Client: The target is NADH-quinone oxidoreductase subunit F from Eubacteriales, possibly just one domain: MRVTICIGSACHLKGSREIIQQLQELVTEHGLSEKVDLNGSFCSGNCVNGVCVTVDDKLYSLKPDDTKEFFEKEILGRL

The starting antibody Fv is: VH: EVQLQQSGAELVRAGSSVKMSCKASGYTFTDYYMNWVKQRPGQGLEWIGYIYPGNGDTKYNEKFKGKTTLTVDKSSSTAYMQLRSLTSEDSAVYFCARLLIPLTPSSKPYWGQGTTLTVSS VL: DIQMTQTTSSLSASLGDRVTISCRASQDLSKFLNWYQQKPDGTVKLLIYYASRLQSGVPSRFSGSGSGTDYSLTISNLEQEDIATYFCQQTYSESYTFGGGTKLEIK

Where does it sit?

Consultant: Along the target strand from Val36 to Ser41, the adjoining loops, and a helix bearing Arg17, Ile20 and Gln24. Heavy-chain CDR3 follows the strand, while the light chain faces the helix. Antibody residues carry H: or L: and are numbered sequentially along each chain; unprefixed residues are the target's. All structures and binding outcomes here are predictions, with no measurements behind them.

Client: H:Ser106 touches Glu34 and hydrogen-bonds to the Val36 backbone. Does H:S106W improve binding?

Consultant: No, predicted binding worsens. The variant has no reliable placement on the target; tryptophan is probably too large so close to the target's backbone.

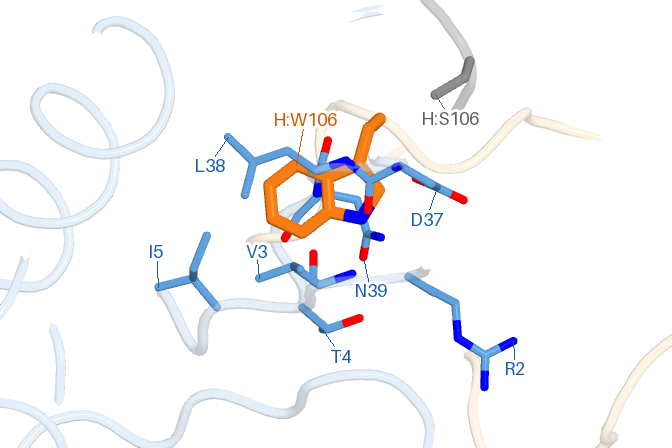
H:S106W overlaid on the earlier pose near Asp37, Leu38 and Asn39, with the old side chain gray, the new orange and target residues blue. Dashes in these pictures mark polar contacts in a single prediction; the text goes by what most predictions agree on, which may be fewer bonds.

Client: H:Ile101 rests against Ile7, Gly40 and Phe42, with a backbone hydrogen bond to Gly40. True or false: H:I101F would favor binding.

Consultant: False; it is predicted to disfavor it. The docking becomes uncertain. Phenylalanine stays hydrophobic, but its flat ring may not fit where branched isoleucine does.

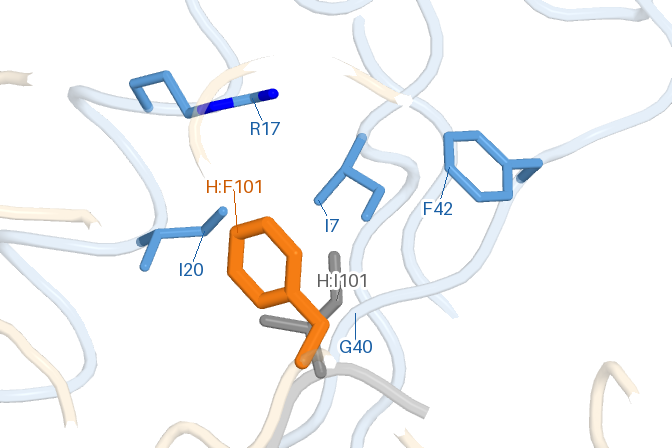
H:I101F with Ile7, Gly40 and Phe42.

Client: Does H:I101R, at that same hydrophobic patch, push affinity up or down?

Consultant: Down, as modelled, with no dependable pose. Burying a charge between Ile7 and Phe42 is likely costly.

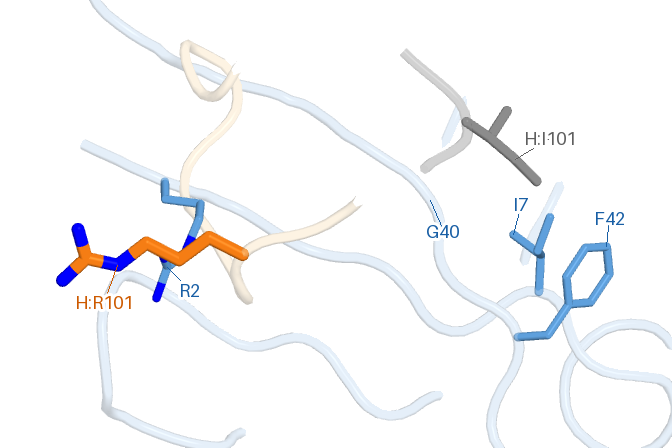
H:I101R overlaid on the earlier pose near Ile7, Gly40 and Phe42.

Client: H:Leu100 lies against Asn39. Does the H:L100P variant bind less or more avidly than the working design?

Consultant: Less avidly, by prediction, and its position is unresolved. Proline restricts the backbone and could distort the loop just before H:Ile101.

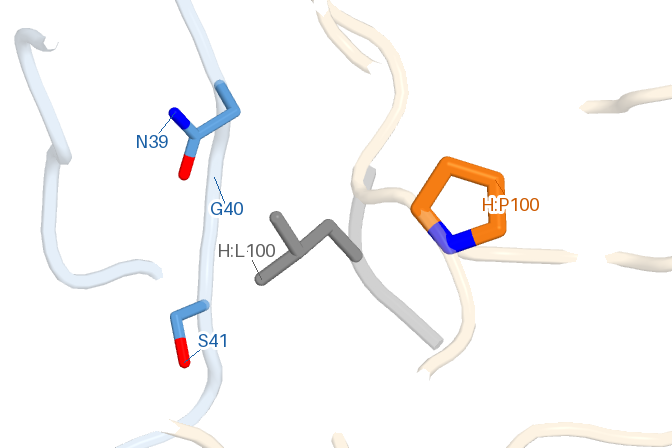
H:L100P overlaid on the earlier pose beside Asn39, Gly40 and Ser41.

Client: H:Asp31 forms a salt bridge with Arg2, close to the like-charged Asp57. H:Leu103 contacts Ile20, Gln24, Leu38 and Asn39, its backbone bonding to Gln24 and Leu38. Does H:D31E with H:L103I lose or gain affinity?

Consultant: It loses predicted affinity, and no clear complex emerges. Both edits look conservative, yet glutamate reaches farther and isoleucine branches nearer the backbone. Either could be responsible.

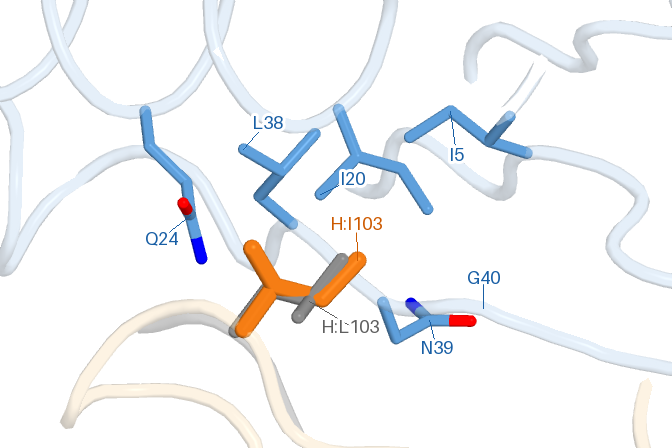
H:L103I with Ile20, Gln24, Leu38 and Asn39.

Client: H:Ser107 touches Asp37 and hydrogen-bonds to it and to the Leu38 backbone. Does H:S107I improve binding?

Consultant: No, computed binding is worse, and the arrangement is uncertain. Isoleucine removes the hydroxyl and would put a greasy group beside a carboxylate.

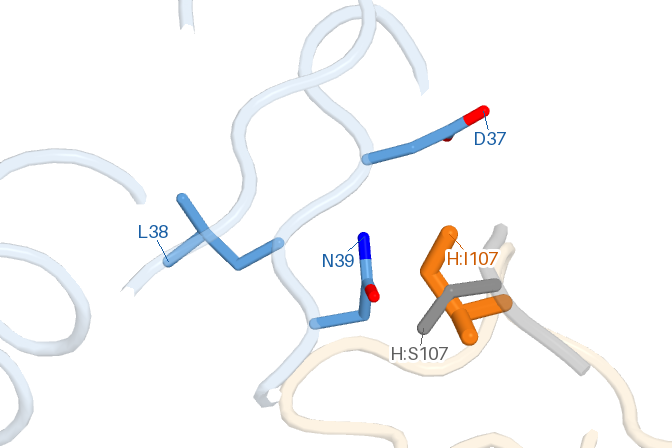
H:S107I with Asp37, Leu38 and Asn39.

Client: Back to H:Leu103, between Ile20 and Leu38. True or false: H:L103Y would favor binding.

Consultant: False; the prediction is less favorable, with no settled pose. Tyrosine may be too bulky for the space between helix and strand.

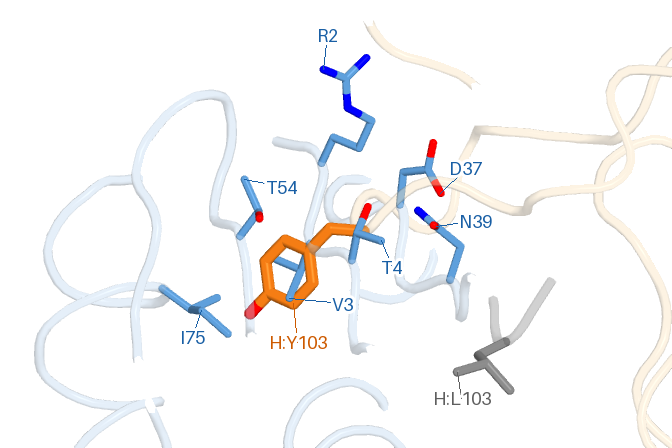
H:L103Y overlaid on the earlier pose, with Arg2, Thr4, Asp37 and Asn39.

Client: H:I101G removes the side chain that meets Ile7 and Phe42. Does affinity go up or down?

Consultant: Down, in the prediction, and the docking is again unreliable. Glycine would leave the patch uncovered and loosen the loop. With phenylalanine and arginine also worse, the position seems to need both nonpolar character and a particular shape.

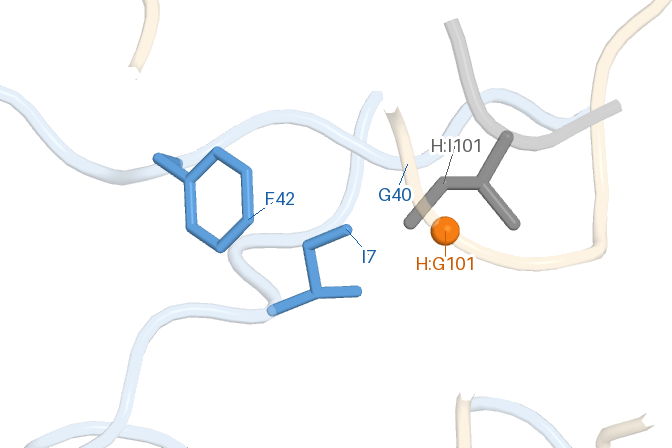
H:I101G with Ile7, Gly40 and Phe42.

Client: H:S107Q puts another polar residue in place of the serine bonded to Asp37. Less avid or more?

Consultant: Less avid, as computed, without a trustworthy pose. Glutamine can donate hydrogen bonds but is probably too long here. Like isoleucine, it outgrows serine.

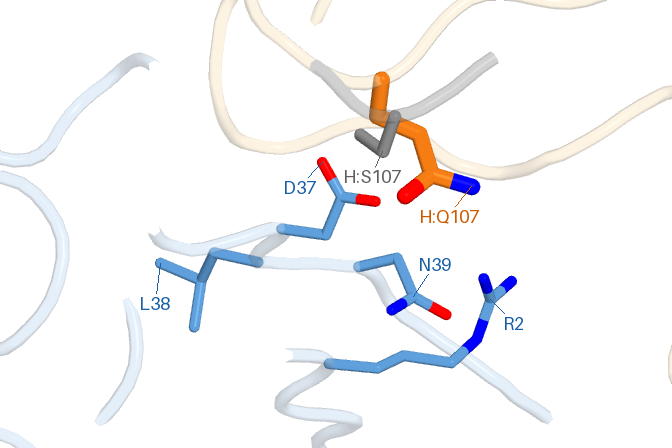
H:S107Q with Asp37, Leu38 and Asn39.

Client: L:Ser30 has no steady target contact, while L:Tyr92 leans on Arg17 and hydrogen-bonds to it through its backbone. Does L:S30D with L:Y92D lose or gain affinity?

Consultant: It gains a great deal of predicted affinity and becomes the working design. Both aspartates form salt bridges with Arg17, and L:Asp30 also nestles against it. Charge pairing is the likely reason, though neither edit is tested alone.

Elsewhere, L:Phe32 reaches Ile7, L:Arg53 hydrogen-bonds to Gln24, and H:Ser106 bonds to the Asp37 backbone. H:Leu100 leaves Asn39, and H:Ser107 keeps its hydrogen bond to Asp37 but no longer presses against it.

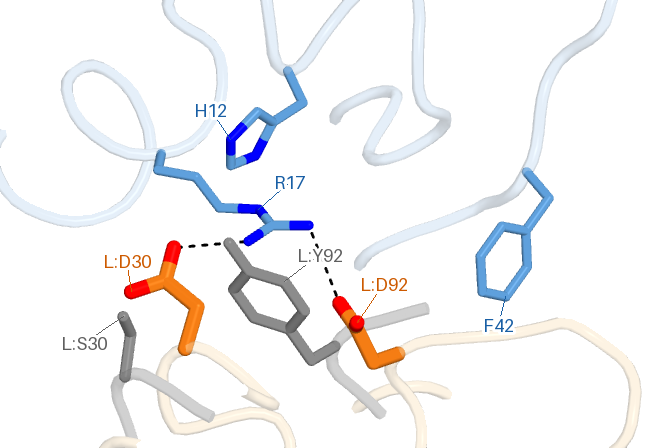
L:S30D and L:Y92D with His12, Arg17 and Phe42.

Client: In this working design, H:Leu103 still contacts Ile20, Leu38 and Asn39 and keeps its backbone bonds. Does H:L103Y improve binding now?

Consultant: No, predicted binding is far worse, and the complex is poorly defined. The new salt bridges do not rescue tyrosine, which again suggests a poor local fit.

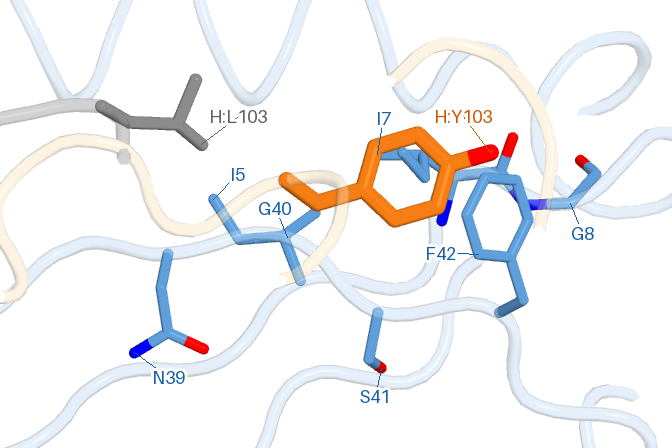
H:L103Y overlaid on the earlier pose, with Ile5, Ile7, Gly40 and Phe42.

Client: H:Asp31 still pairs with Arg2. True or false: H:D31W would favor binding.

Consultant: False; it is expected to disfavor it. Tryptophan lies against Arg2 and the target's Asp57, but the salt bridge is gone. H:Asp57 gains a hydrogen bond to Ser44, and H:Leu100 regains Asn39. Meanwhile H:Ser106 loses its bond to Asp37, and L:Asp30 and L:Tyr50 lose close contact with Arg17 and Gln24, respectively. The ring's contacts apparently do not repay these losses.

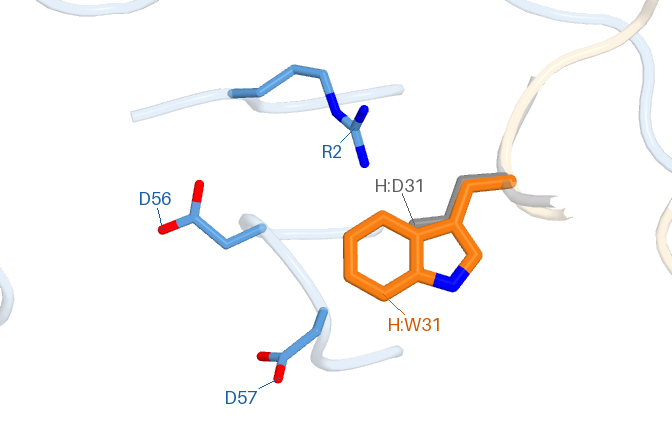
H:D31W with Arg2, Asp56 and Asp57, the old binder overlaid on the new pose.

Client: L:Phe32 touches Ile7, Arg17 and Ile20. Does L:F32Q move affinity up or down?

Consultant: Sharply down, as modelled, with no reliable placement. The ring probably covers both isoleucines and the arginine's hydrocarbon stem, which a flexible polar amide would do poorly.

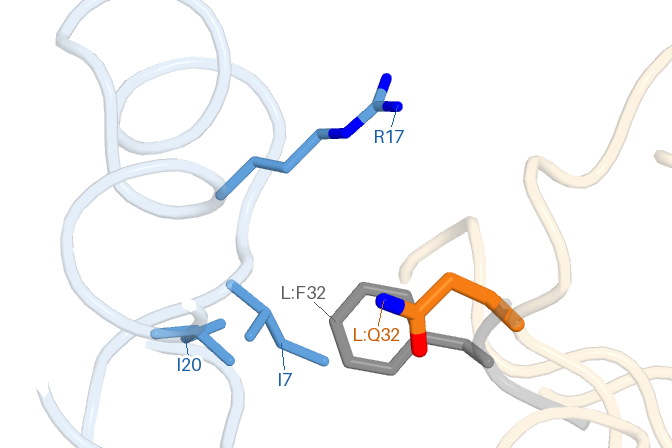
L:F32Q with Ile7, Arg17 and Ile20.

Client: H:Thr104 hydrogen-bonds to the backbones of Val36 and Leu38, and also rests on Leu38 and pairs with it backbone to backbone. Is H:T104I less avid or more?

Consultant: Much less avid, by prediction, and the docking is unresolved. Isoleucine keeps the branching but adds bulk and lacks the hydroxyl, probably leaving target backbone groups without a partner.

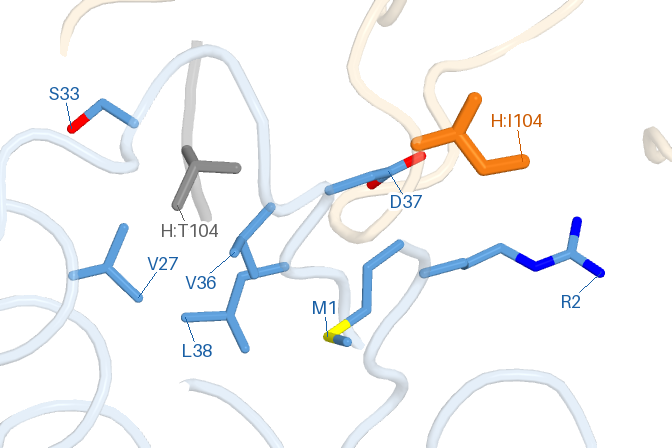
H:T104I overlaid on the earlier pose near Val36, Asp37 and Leu38.

Client: H:Leu100 now only grazes Asp37. Does H:L100T lose or gain affinity?

Consultant: It gains predicted affinity and is carried forward. Threonine makes no steady target contact, so the contacts do not explain the gain. It might support the loop's extended shape in a way proline cannot, but that is conjecture.

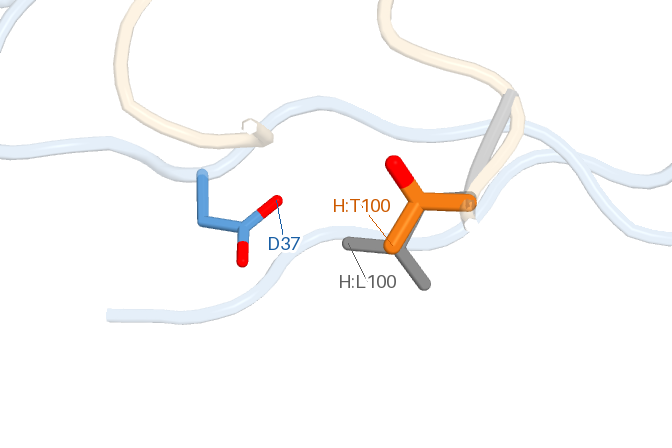
H:L100T with Asp37.

Client: H:Ser107 hydrogen-bonds to Asp37, and L:Ser93 just brushes Phe42. Does H:S107N with L:S93N improve binding?

Consultant: No, computed binding is far worse, with no convincing pose. H:S107N is the likelier culprit, since the other larger residues there also fare worse, but this trial cannot separate the edits.

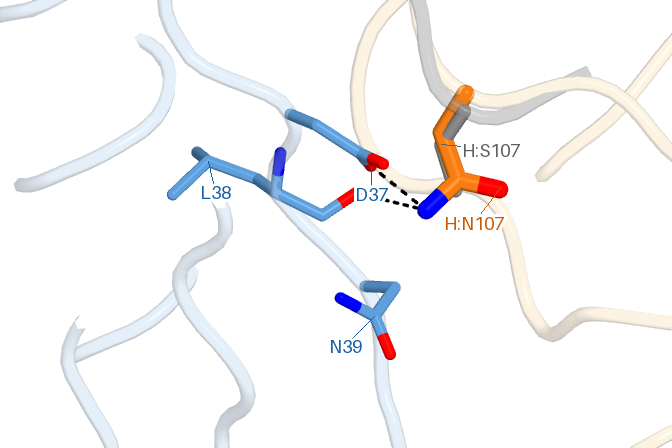
H:S107N with Asp37, Leu38 and Asn39.

Client: H:Ser106 now hydrogen-bonds to the backbones of Ser33, Val36 and Asp37, and touches Glu34. True or false: H:S106A would favor binding.

Consultant: True, as predicted, and it joins the working design. Alanine sits against Glu34 and Asp37, with a backbone-to-backbone hydrogen bond to Ser33. Given the tryptophan result, small size seems to matter more than the hydroxyl. Alanine may fit closely while costing less to strip of water.

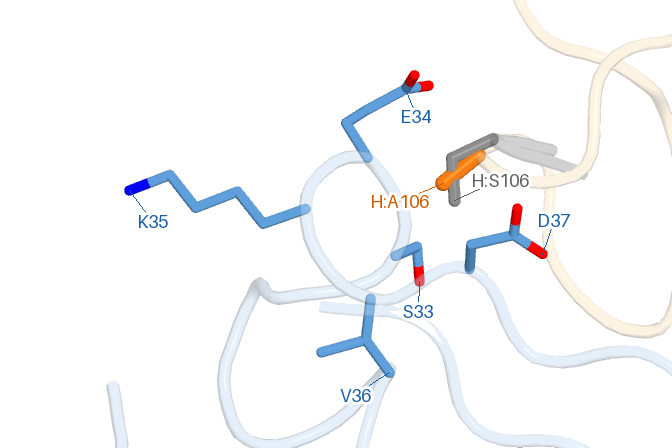
H:S106A with Ser33, Glu34, Val36 and Asp37.

Client: L:Thr91 makes only glancing contact with Ile7 and Phe42. Does L:T91V push affinity up or down?

Consultant: Neither, it seems; predicted binding is about the same, and threonine stays. The similarly shaped valine skims the same residues, probably too lightly for its hydrophobicity to count.

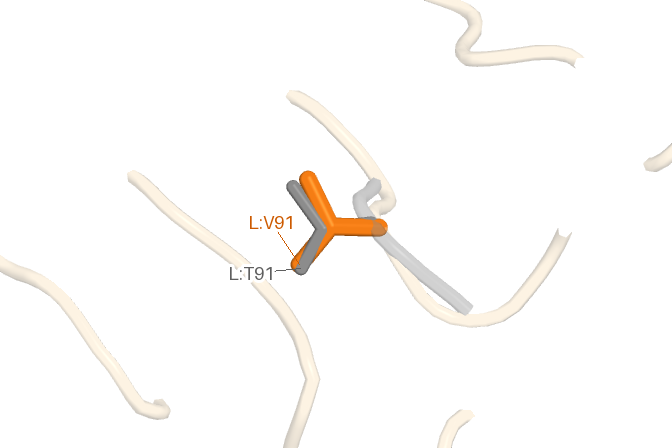
L:T91V, with no target residue near enough to be drawn.

Client: Which design is best overall?

Consultant: The one carrying L:S30D, L:Y92D, H:L100T and H:S106A. It is predicted to bind far better than the start, with a confidently modelled interface. Its sequence is: VH: EVQLQQSGAELVRAGSSVKMSCKASGYTFTDYYMNWVKQRPGQGLEWIGYIYPGNGDTKYNEKFKGKTTLTVDKSSSTAYMQLRSLTSEDSAVYFCARLTIPLTPASKPYWGQGTTLTVSS VL: DIQMTQTTSSLSASLGDRVTISCRASQDLDKFLNWYQQKPDGTVKLLIYYASRLQSGVPSRFSGSGSGTDYSLTISNLEQEDIATYFCQQTDSESYTFGGGTKLEIK

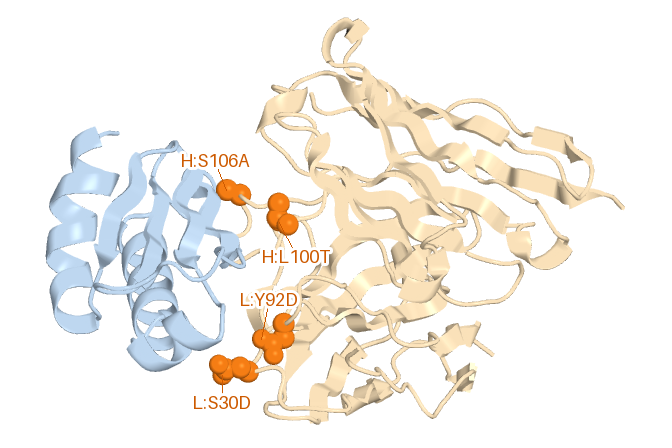
The final complex, with the target pale blue, the binder pale orange and side chains that differ from the start as orange spheres.

Client: What does this target want from a binder?

Consultant: The predictions favor a heavy-chain loop that pairs with the target's backbone at Leu38 and Gly40 and fits closely around it. That means aliphatic side chains at H:Ile101, against Ile7 and Phe42, and H:Leu103, against Ile20 and Leu38. It means small hydroxyl residues at H:Thr104, for the strand's backbone, and H:Ser107, for Asp37. Alanine is preferred at H:106 and, for unclear reasons, threonine at H:100.

On the light chain, they favor the aspartate pair at L:30 and L:92 around Arg17, with the L:Phe32 ring covering Ile7 and Ile20. L:Tyr50 and L:Arg53 meet Gln24, though neither is varied. H:Asp31 is preferred to tryptophan near Arg2, although it finally bonds there only through its backbone.

They disfavor aromatic rings at H:101 and H:103, arginine or glycine at H:101, proline at H:100, bulkier residues at H:104, H:106 and H:107, and glutamine at L:32. The modelled gains come from charge pairing at Arg17 and from smaller side chains in the heavy-chain loop, where added bulk is consistently disfavored.